# Recognition of a Limulus EF-hand protein by a nanobody

The target was EF-hand calcium-binding domain-containing protein 2-like isoform X1 from *Limulus polyphemus*.

Target sequence (possibly a single domain): MIKVQSSFESDLQKKIVNAFEIFDQDGTRTVDIREIGTIMRSLGCCLSEADLQDILVELEDEDSPGYVNLETFLPMMTKFLLDQRFHPASSNKLLQAFQMFDADKKGYLTQAELTHFLTQDGECFTQDEMEEMLSAAVDPQSGHINYKEYVSHLVSENL

Starting nanobody, numbered sequentially along the chain: QVKLEESGGGSVQTGGSLRLTCAASGRLSFVWAMGWFRQAPGKEREFVSGIAWFKPKTGYADSVKGRFTISRDNAKNTVDLQMNSLKPEDTAIYYCAAGRSMRYLREEDKYDYWGQGTQVTVSS

Structure prediction before any mutation:
């Protein structure tokens, strides 16, 4: 068990290093902080600009402002990937989040409730996923989102 | 999301030593720093020591510098506080805390998760 976990973590760390090194033009094991968002997204992270800015504040090298060291980035990113912190939402977690925002248990969300959900949920949606959700899930006659049907369609298409 | 469990508290005489351990579990991507705070009866909780999880950075309250040492074990997800040359004024409940800022190790409001505390008593 532990050896299998260590081997998987080592493979993750190799992927992280490879992604980081693409932007390490001087071979100094540092990258410009403006590249971190691209690096994280290339590793499969789905995060808002607000989340990114919070991370950048902590990652920035205190001795070399504007840069991020691999020594800080690698263990942090390893934890993020193992924890699936910025992994796109699963259908089950998405349904649970919708149900939490459907306070009256109506089986749908209004546009106002959806806007609140999209701004308050800790799960990340890309711009394309949000536009697809709004386009696919909103009933054009009521303007409501039947989220149970929407999540059911997502599960059907992904299986 | 994060659970913290302290151990290693107890009673010792002045000049003695204790080693506190805090084990973190749960969503560890939310753990960027860990620290120890303490609260003596009738006093406000105060910073004792803190450590960054992803940088070689530590902090100590002036009252414990040179006597206490904080360390971490990334594989075990634990933080230790080695407390040497203990004095009666070190008597307190010691709390482990975890937070999302490596810049402000001393700031109590930067710690989002807290243990239940462990009693340390130093007798004369």
């Amino acid at each position: 068990m532990i050896k299998v976990q260590s081997s998987f973590e080592s493979d993750l760390q190799k992927k992280i290093v490879n992604a980081f090194e693409i932007f390490d033009q001087d071979g100094t094991r540092t990258v410009d902080i403006r590249e971190i968002g691209t690096i994280m997204r290339s590793l499969g992270c789905c995060l808002s600009e607000a989340d990114l800015q919070d991370i950048l504040v902590e990652l920035e090298d205190e001795d070399s402002p504007g840069y991020v060291n691999l020594e800080t980035f690698l263990p942090m990113m390893t934890k993020f990937l193992l924890d699936q912190r910025f992994h796109p939402a699963s259908s089950n977690k998405l349904l649970q989040a919708f149900q939490m925002f459907d306070a009256d248990k109506k089986g749908y969300l209004t546009q106002a409730e959806l806007t609140h959900f999209l701004t308050q949920d800790g799960e990340c949606f890309t711009q394309d996923e949000m536009e697809e959700m709004l386009s696919a899930a909103v009933d054009p006659q009521s303007g409501h989102i039947n989220y149970k049907e929407y999540v059911s369609h997502l599960v059907s298409e992904n299986l | 999301q994060v659970k913290l469990e302290e151990s290693g508290g107890g009673s010792v005489q002045t000049g003695g030593s204790l080693r506190l351990t805090c084990a973190a579990s749960g969503r560890l991507s939310f753990v960027w720093a860990m620290g120890w705070f303490r609260q003596a009866p009738g006093k406000e909780r105060e910073f004792v020591s803190g450590i960054a999880w992803f940088k070689p950075k530590t902090g100590y309250a002036d009252s414990v510098k040179g006597r206490f040492t904080i360390s971490r074990d990334n594989a075990k997800n634990t933080v230790d506080l080695q407390m040497n040359s203990l004095k009666p004024e070190d008597t307190a409940i010691y709390y482990c805390a975890a937070g999302r800022s490596m810049r402000y190790l001393r700031e109590e409001d930067k710690y989002d998760y807290w243990g239940q505390g462990t009693q340390v008593t130093v007798s004369s």

All structures and binding outcomes described here came from computation, and none was measured.

## CDR2 and CDR3 against the target helices

The first step, Phe54Met, changed a CDR2 residue of the binder whose ring lay against Pro75, Met76 and Lys79 on a target helix. The variant was predicted to bind far less tightly than the parent sequence, meaning the best design so far, and was dropped. No reliable bound arrangement emerged. Methionine is hydrophobic but flexible, so this patch may have needed the flat, rigid face of a ring.

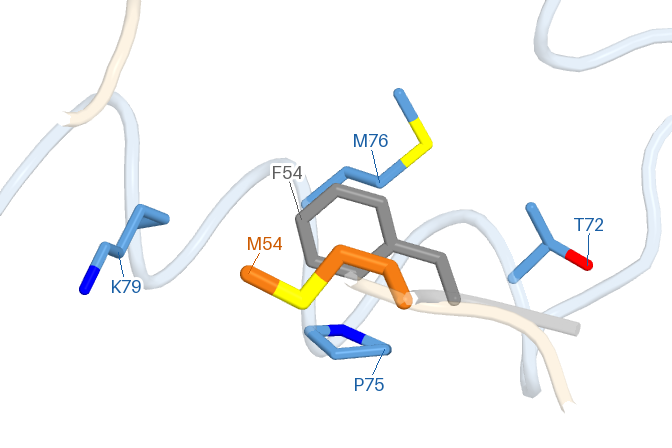
Phe54Met near target Thr72, Pro75, Met76 and Lys79, with the old side chain in gray, the new one in orange and target residues in blue. In every panel, a dashed line is a polar contact in that particular model; some don't hold up in repeat predictions, and the text doesn't count them.

Ser101Gly removed the CDR3 hydroxyl that hydrogen-bonded to target Glu58. This variant was a much weaker binder than the parent sequence in the prediction, and was set aside. Gly101 only grazed Glu58. Besides giving up a polar contact, glycine may have loosened the loop that presented the binder's Met102 and Arg103.

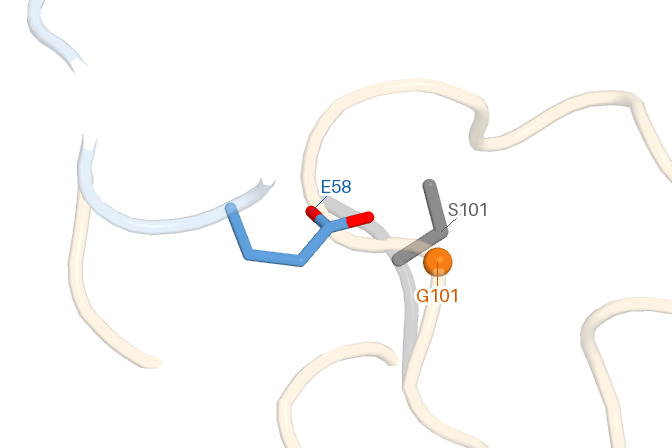
Ser101Gly near target Glu58.

## CDR1 around target Asp83

Ser29Asp altered a closely engaged CDR1 residue. The serine rested against target Phe80, Asp83 and Arg85, formed backbone hydrogen bonds to the latter two, and also bonded to Asp83 through its side chain. The change compromised the predicted affinity and was not kept. Asp29 held no lasting contact, and binder Phe30 left Arg85, although binder Arg100 gained a salt bridge to target Asp54. Repulsion from Asp83 probably disturbed the loop.

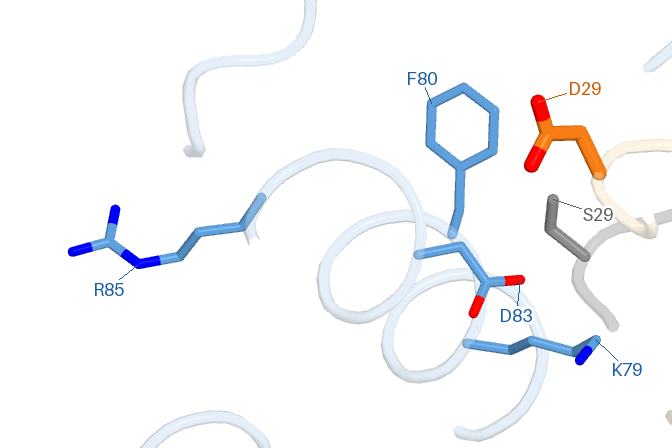
Ser29Asp near target Lys79, Phe80, Asp83 and Arg85.

Arg27Asn replaced the CDR1 arginine that formed a salt bridge with target Asp83. Computed affinity decreased sharply relative to the parent sequence, which was retained. Asn27 found no stable partner, Ser29 lost part of its hold on Asp83, and Phe30 lost Arg85. New contacts from binder Trp32 and Arg100 to target Asp54 did not compensate. A short, neutral side chain apparently could not secure this end of the loop.

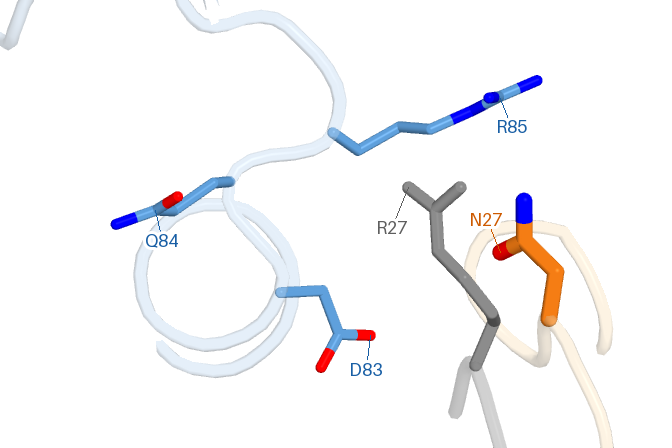
Arg27Asn near target Asp83, Gln84 and Arg85.

## The Pro75–Met76 patch and the Asp83 edge

Phe54Tyr added a hydroxyl to the binder ring that lay on target Pro75, Met76 and Lys79. The variant was expected to bind more tightly and became the parent sequence. Tyr54 stayed against Pro75 and Met76 but no longer rested on Lys79. Keeping the ring's shape presumably preserved the fit, but no new hydrogen bond appeared, and the contacts did not explain the gain.

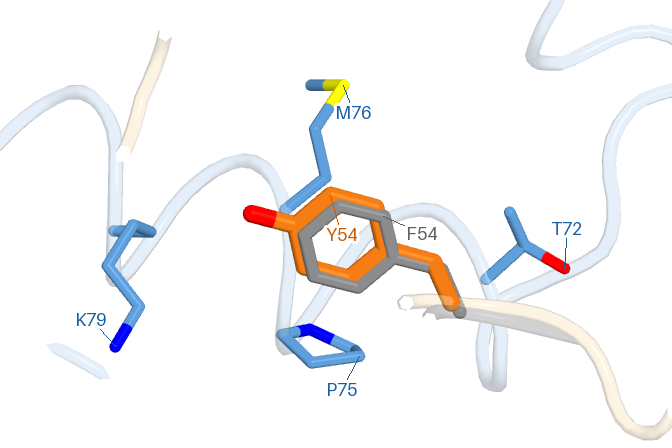
Phe54Tyr near target Thr72, Pro75, Met76 and Lys79.

Arg27Lys changed a binder residue that, in the new parent sequence, only brushed target Asp83, Gln84 and Arg85. The variant was no different in predicted binding, and arginine stayed. Lys27 made a glancing contact with Asp83. Set beside the asparagine result, this suggested that length and positive charge mattered more than a particular salt bridge.

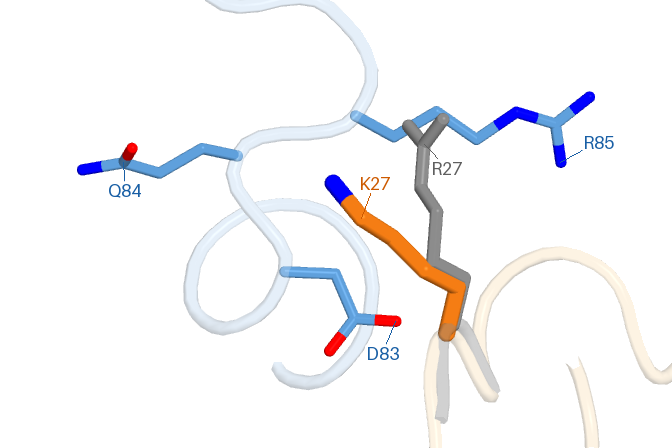
Arg27Lys near target Asp83, Gln84 and Arg85.

Tyr54Glu put a carboxylate in place of the binder ring covering target Pro75 and Met76. It severely compromised the modelled affinity and was discarded. The binder could not be placed on the target with confidence. Covering a nonpolar patch with a charged group was probably costly, even with target Lys79 nearby.

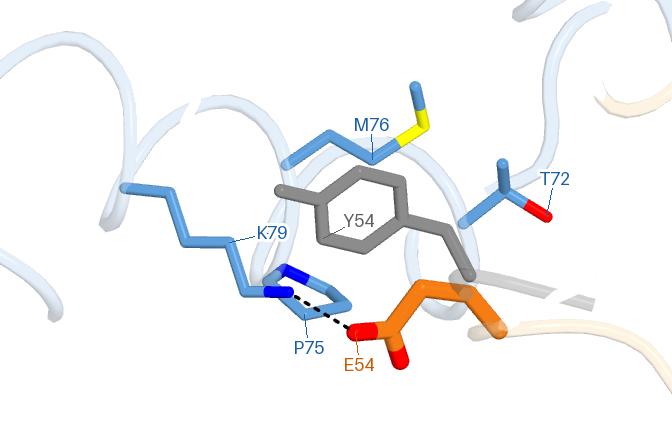
Tyr54Glu near target Thr72, Pro75, Met76 and Lys79.

Tyr54Trp enlarged the ring on the same two target residues. Predicted affinity fell far below that of the parent sequence, so tyrosine remained. Trp54 touched Pro75, Met76 and Lys79, much as phenylalanine had, while the binder's framework residue Asn77 lost its hydrogen bond to Lys79. The contacts hardly accounted for so large a drop, though the bulkier indole may have fitted awkwardly.

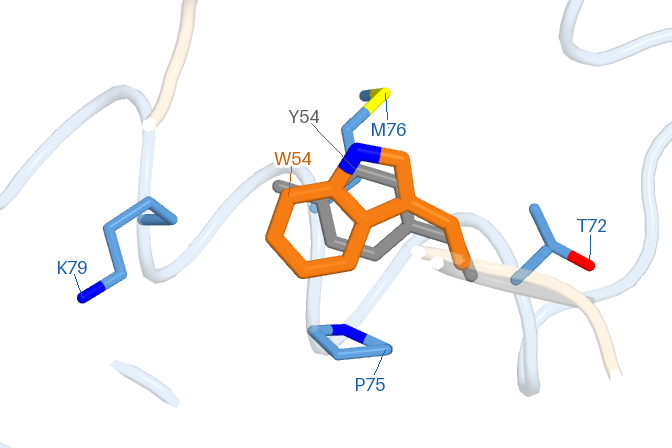
Tyr54Trp near target Thr72, Pro75, Met76 and Lys79.

Tyr54Asn substituted a small amide for the ring on target Pro75 and Met76. The variant was expected to bind much less tightly, yielded no dependable model of the complex and was dropped. Asparagine offered polarity with little nonpolar surface. Together, the variants at this position implied a preference for a six-membered aromatic ring.

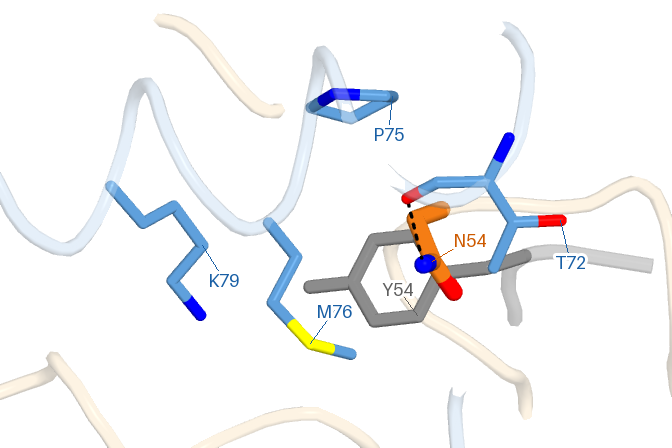
Tyr54Asn near target Thr72, Pro75, Met76 and Lys79.

## CDR1 from target Arg85 to Met76

Phe30Glu replaced the binder ring that leaned on target Arg85. The variant was about equal to the parent sequence in computed binding and was not adopted. Glu30 scarcely reached Arg85 and formed no salt bridge despite its opposite charge. The original contact therefore seemed to contribute little.

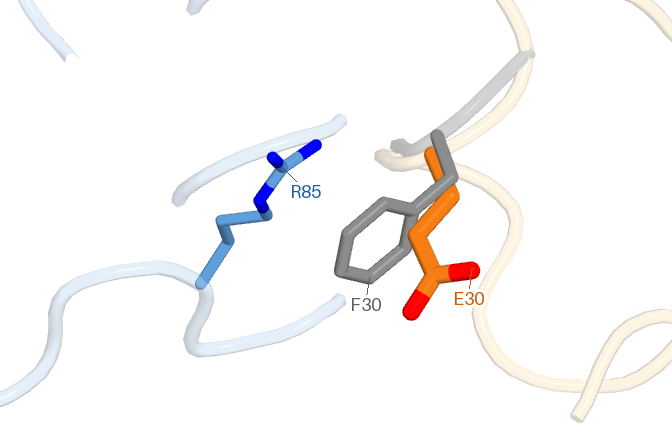
Phe30Glu near target Arg85.

Trp32Met changed a CDR1 residue that sat against target Ile55, Glu58, Met76 and Phe80. It improved the predicted affinity and joined Tyr54 in the parent sequence. Met32 kept Glu58, Met76 and Phe80 but gave up Ile55. The hydrogen bonds from binder Asn77 to Lys79 and from binder Ser101 to Glu58 also disappeared, so neither seemed indispensable. The lost contacts did not explain the gain, but a slimmer, flexible hydrophobic chain may have settled more easily between the target helices.

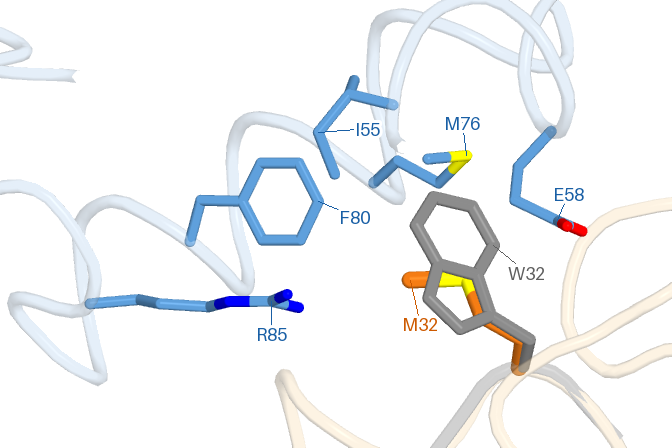
Trp32Met near target Ile55, Glu58, Met76, Phe80 and Arg85.

## The rim of the interface

Arg27Lys was tried again with Met32 present, where the binder's arginine hydrogen-bonded to the backbone of target Asp83. Modelled affinity roughly matched that of the parent sequence, which stood unchanged. Lys27 made the same bond, suggesting that either long, basic side chain could serve as donor.

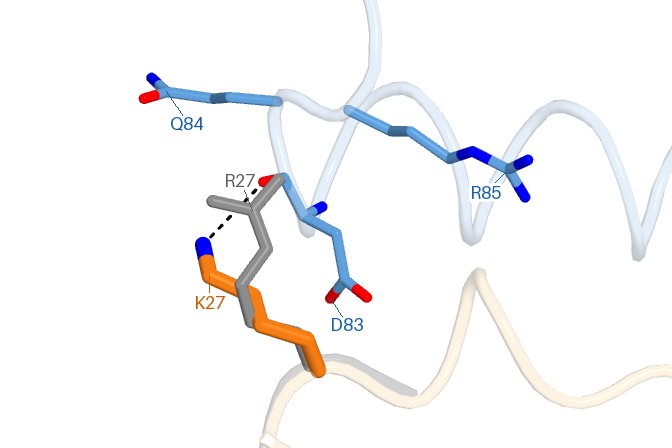
Arg27Lys near target Asp83, Gln84 and Arg85, in the Met32 background.

Arg106Tyr changed a CDR3 residue with no persistent contact to the target. The variant was expected to bind about as well as the parent sequence and was not carried forward. Tyr106 was equally unengaged, which probably explained why exchanging a charge for a ring mattered so little.

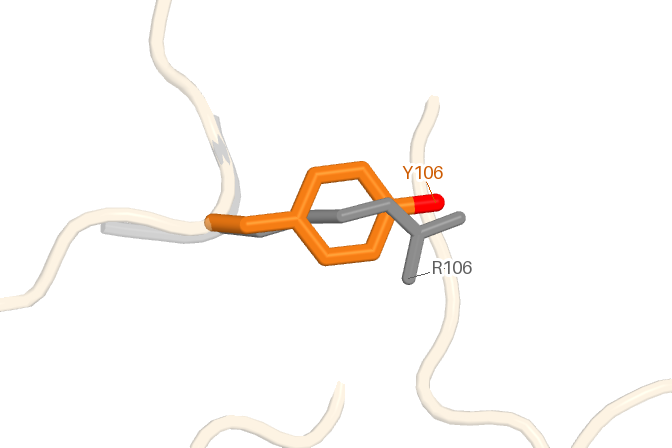
Arg106Tyr, with no target residue close enough to be drawn.

Phe30Leu put an aliphatic side chain in place of the binder ring against target Arg85. The variant was essentially no different in predicted binding, and phenylalanine stayed. Leu30 touched Arg85 only lightly. As with glutamate, the result pointed to a tolerant position.

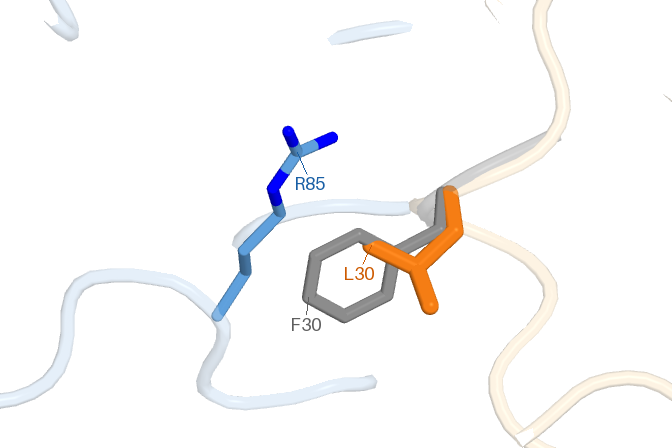
Phe30Leu near target Arg85.

## Backbone contacts and the acidic residues

Ser29Asp was repeated in the current parent sequence. Here the binder's serine lay against target Lys79, Phe80, Asp83 and Arg85, with the same hydrogen bonds as before. Predicted affinity was compromised, and the change was rejected. Asp29 stayed in contact this time and formed a salt bridge with Arg85, while binder Arg103 gained contact with target Glu62. However, the new carboxylate sat close to Asp83, and binder residues 27, 28 and 29 all lost their hydrogen bonds to that residue. The repulsion and lost bonds apparently outweighed the salt bridge.

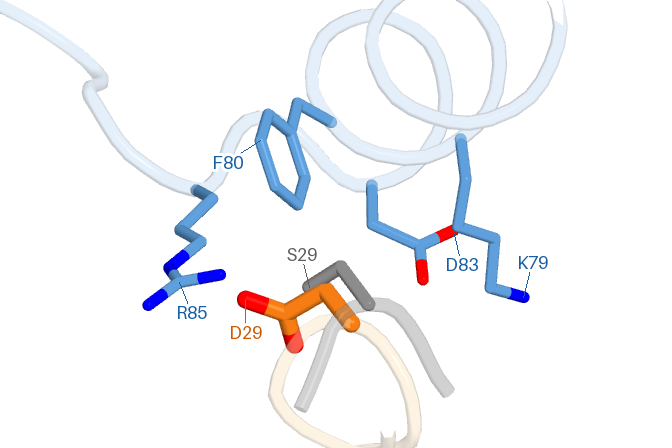
Ser29Asp near target Lys79, Phe80, Asp83 and Arg85, in the Met32/Tyr54 background.

Lys55Pro replaced a CDR2 lysine that donated hydrogen bonds to the backbone of target Glu58 and Glu60 and rested on Thr72. Computed affinity decreased greatly, no trustworthy complex was obtained, and lysine was kept. Proline lacks both the reach and the amino group needed to meet those carbonyls, and it may also have distorted the loop beside Tyr54.

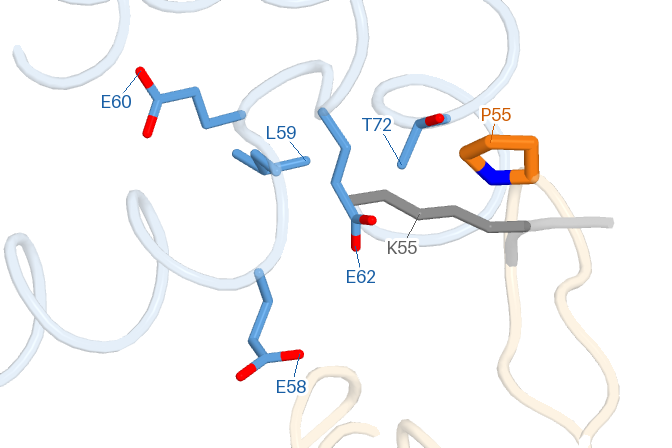
Lys55Pro laid onto the parent's bound position, near target Glu58, Leu59, Glu60, Glu62 and Thr72.

Ser101Asp changed the CDR3 serine, by then only in marginal contact with target Glu58. The variant was predicted to bind far less tightly and was discarded. Asp101 brought a negative charge close to Glu58. Binder Lys57 lost its salt bridge to Glu62, and binder Arg103 lost its salt bridge to Glu60 and its hydrogen bond to the Val57 backbone, merely resting on Val57 instead. Repulsion probably unsettled the binder's hold on this acidic stretch.

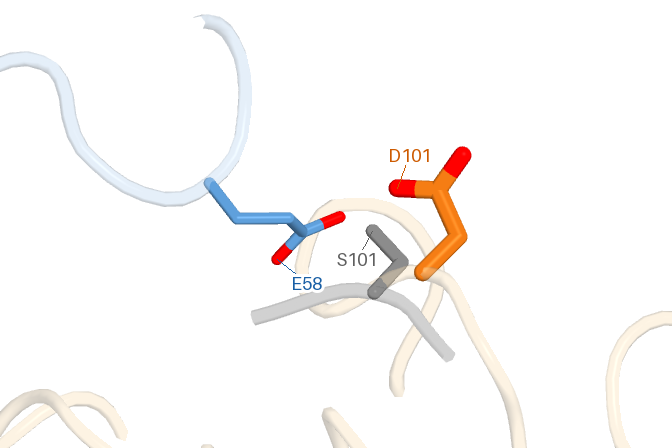
Ser101Asp near target Glu58.

## What the target asked of a binder

The best design was Trp32Met/Phe54Tyr. It was predicted to bind far better than the starting nanobody, with moderate confidence in the modelled interface.

Final sequence: QVKLEESGGGSVQTGGSLRLTCAASGRLSFVMAMGWFRQAPGKEREFVSGIAWYKPKTGYADSVKGRFTISRDNAKNTVDLQMNSLKPEDTAIYYCAAGRSMRYLREEDKYDYWGQGTQVTVSS

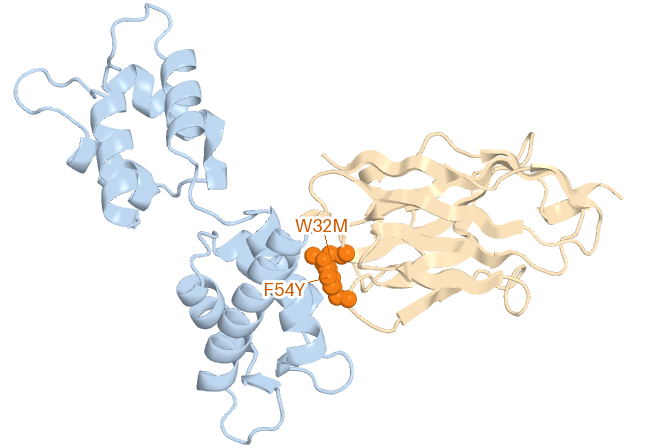
The final complex, with the target in pale blue, the binder in pale orange and the side chains that differ from the start as orange spheres.

On the target's nonpolar surface, the predictions favored a close fit over bulk. Binder position 54, on Pro75 and Met76, did best with tyrosine, followed by phenylalanine, while methionine, tryptophan, glutamate and asparagine all fared very poorly. Position 32, against Glu58, Met76 and Phe80, preferred methionine to tryptophan.

Around target Asp83, they favored a long, basic residue at binder position 27 and a small, neutral serine at 29. Along the target's Val57 to Glu62 stretch, they favored Lys55 reaching the backbone carbonyls and serine over glycine or aspartate at 101. Binder Lys57, Met102 and Arg103 also engaged this stretch, but were never varied.

Binder positions 30 and 106 tolerated the substitutions tried. Elsewhere, the predictions argued against a short, neutral residue at 27, proline at 55, and above all a negative charge at 29 or 101, beside the target's own carboxylates.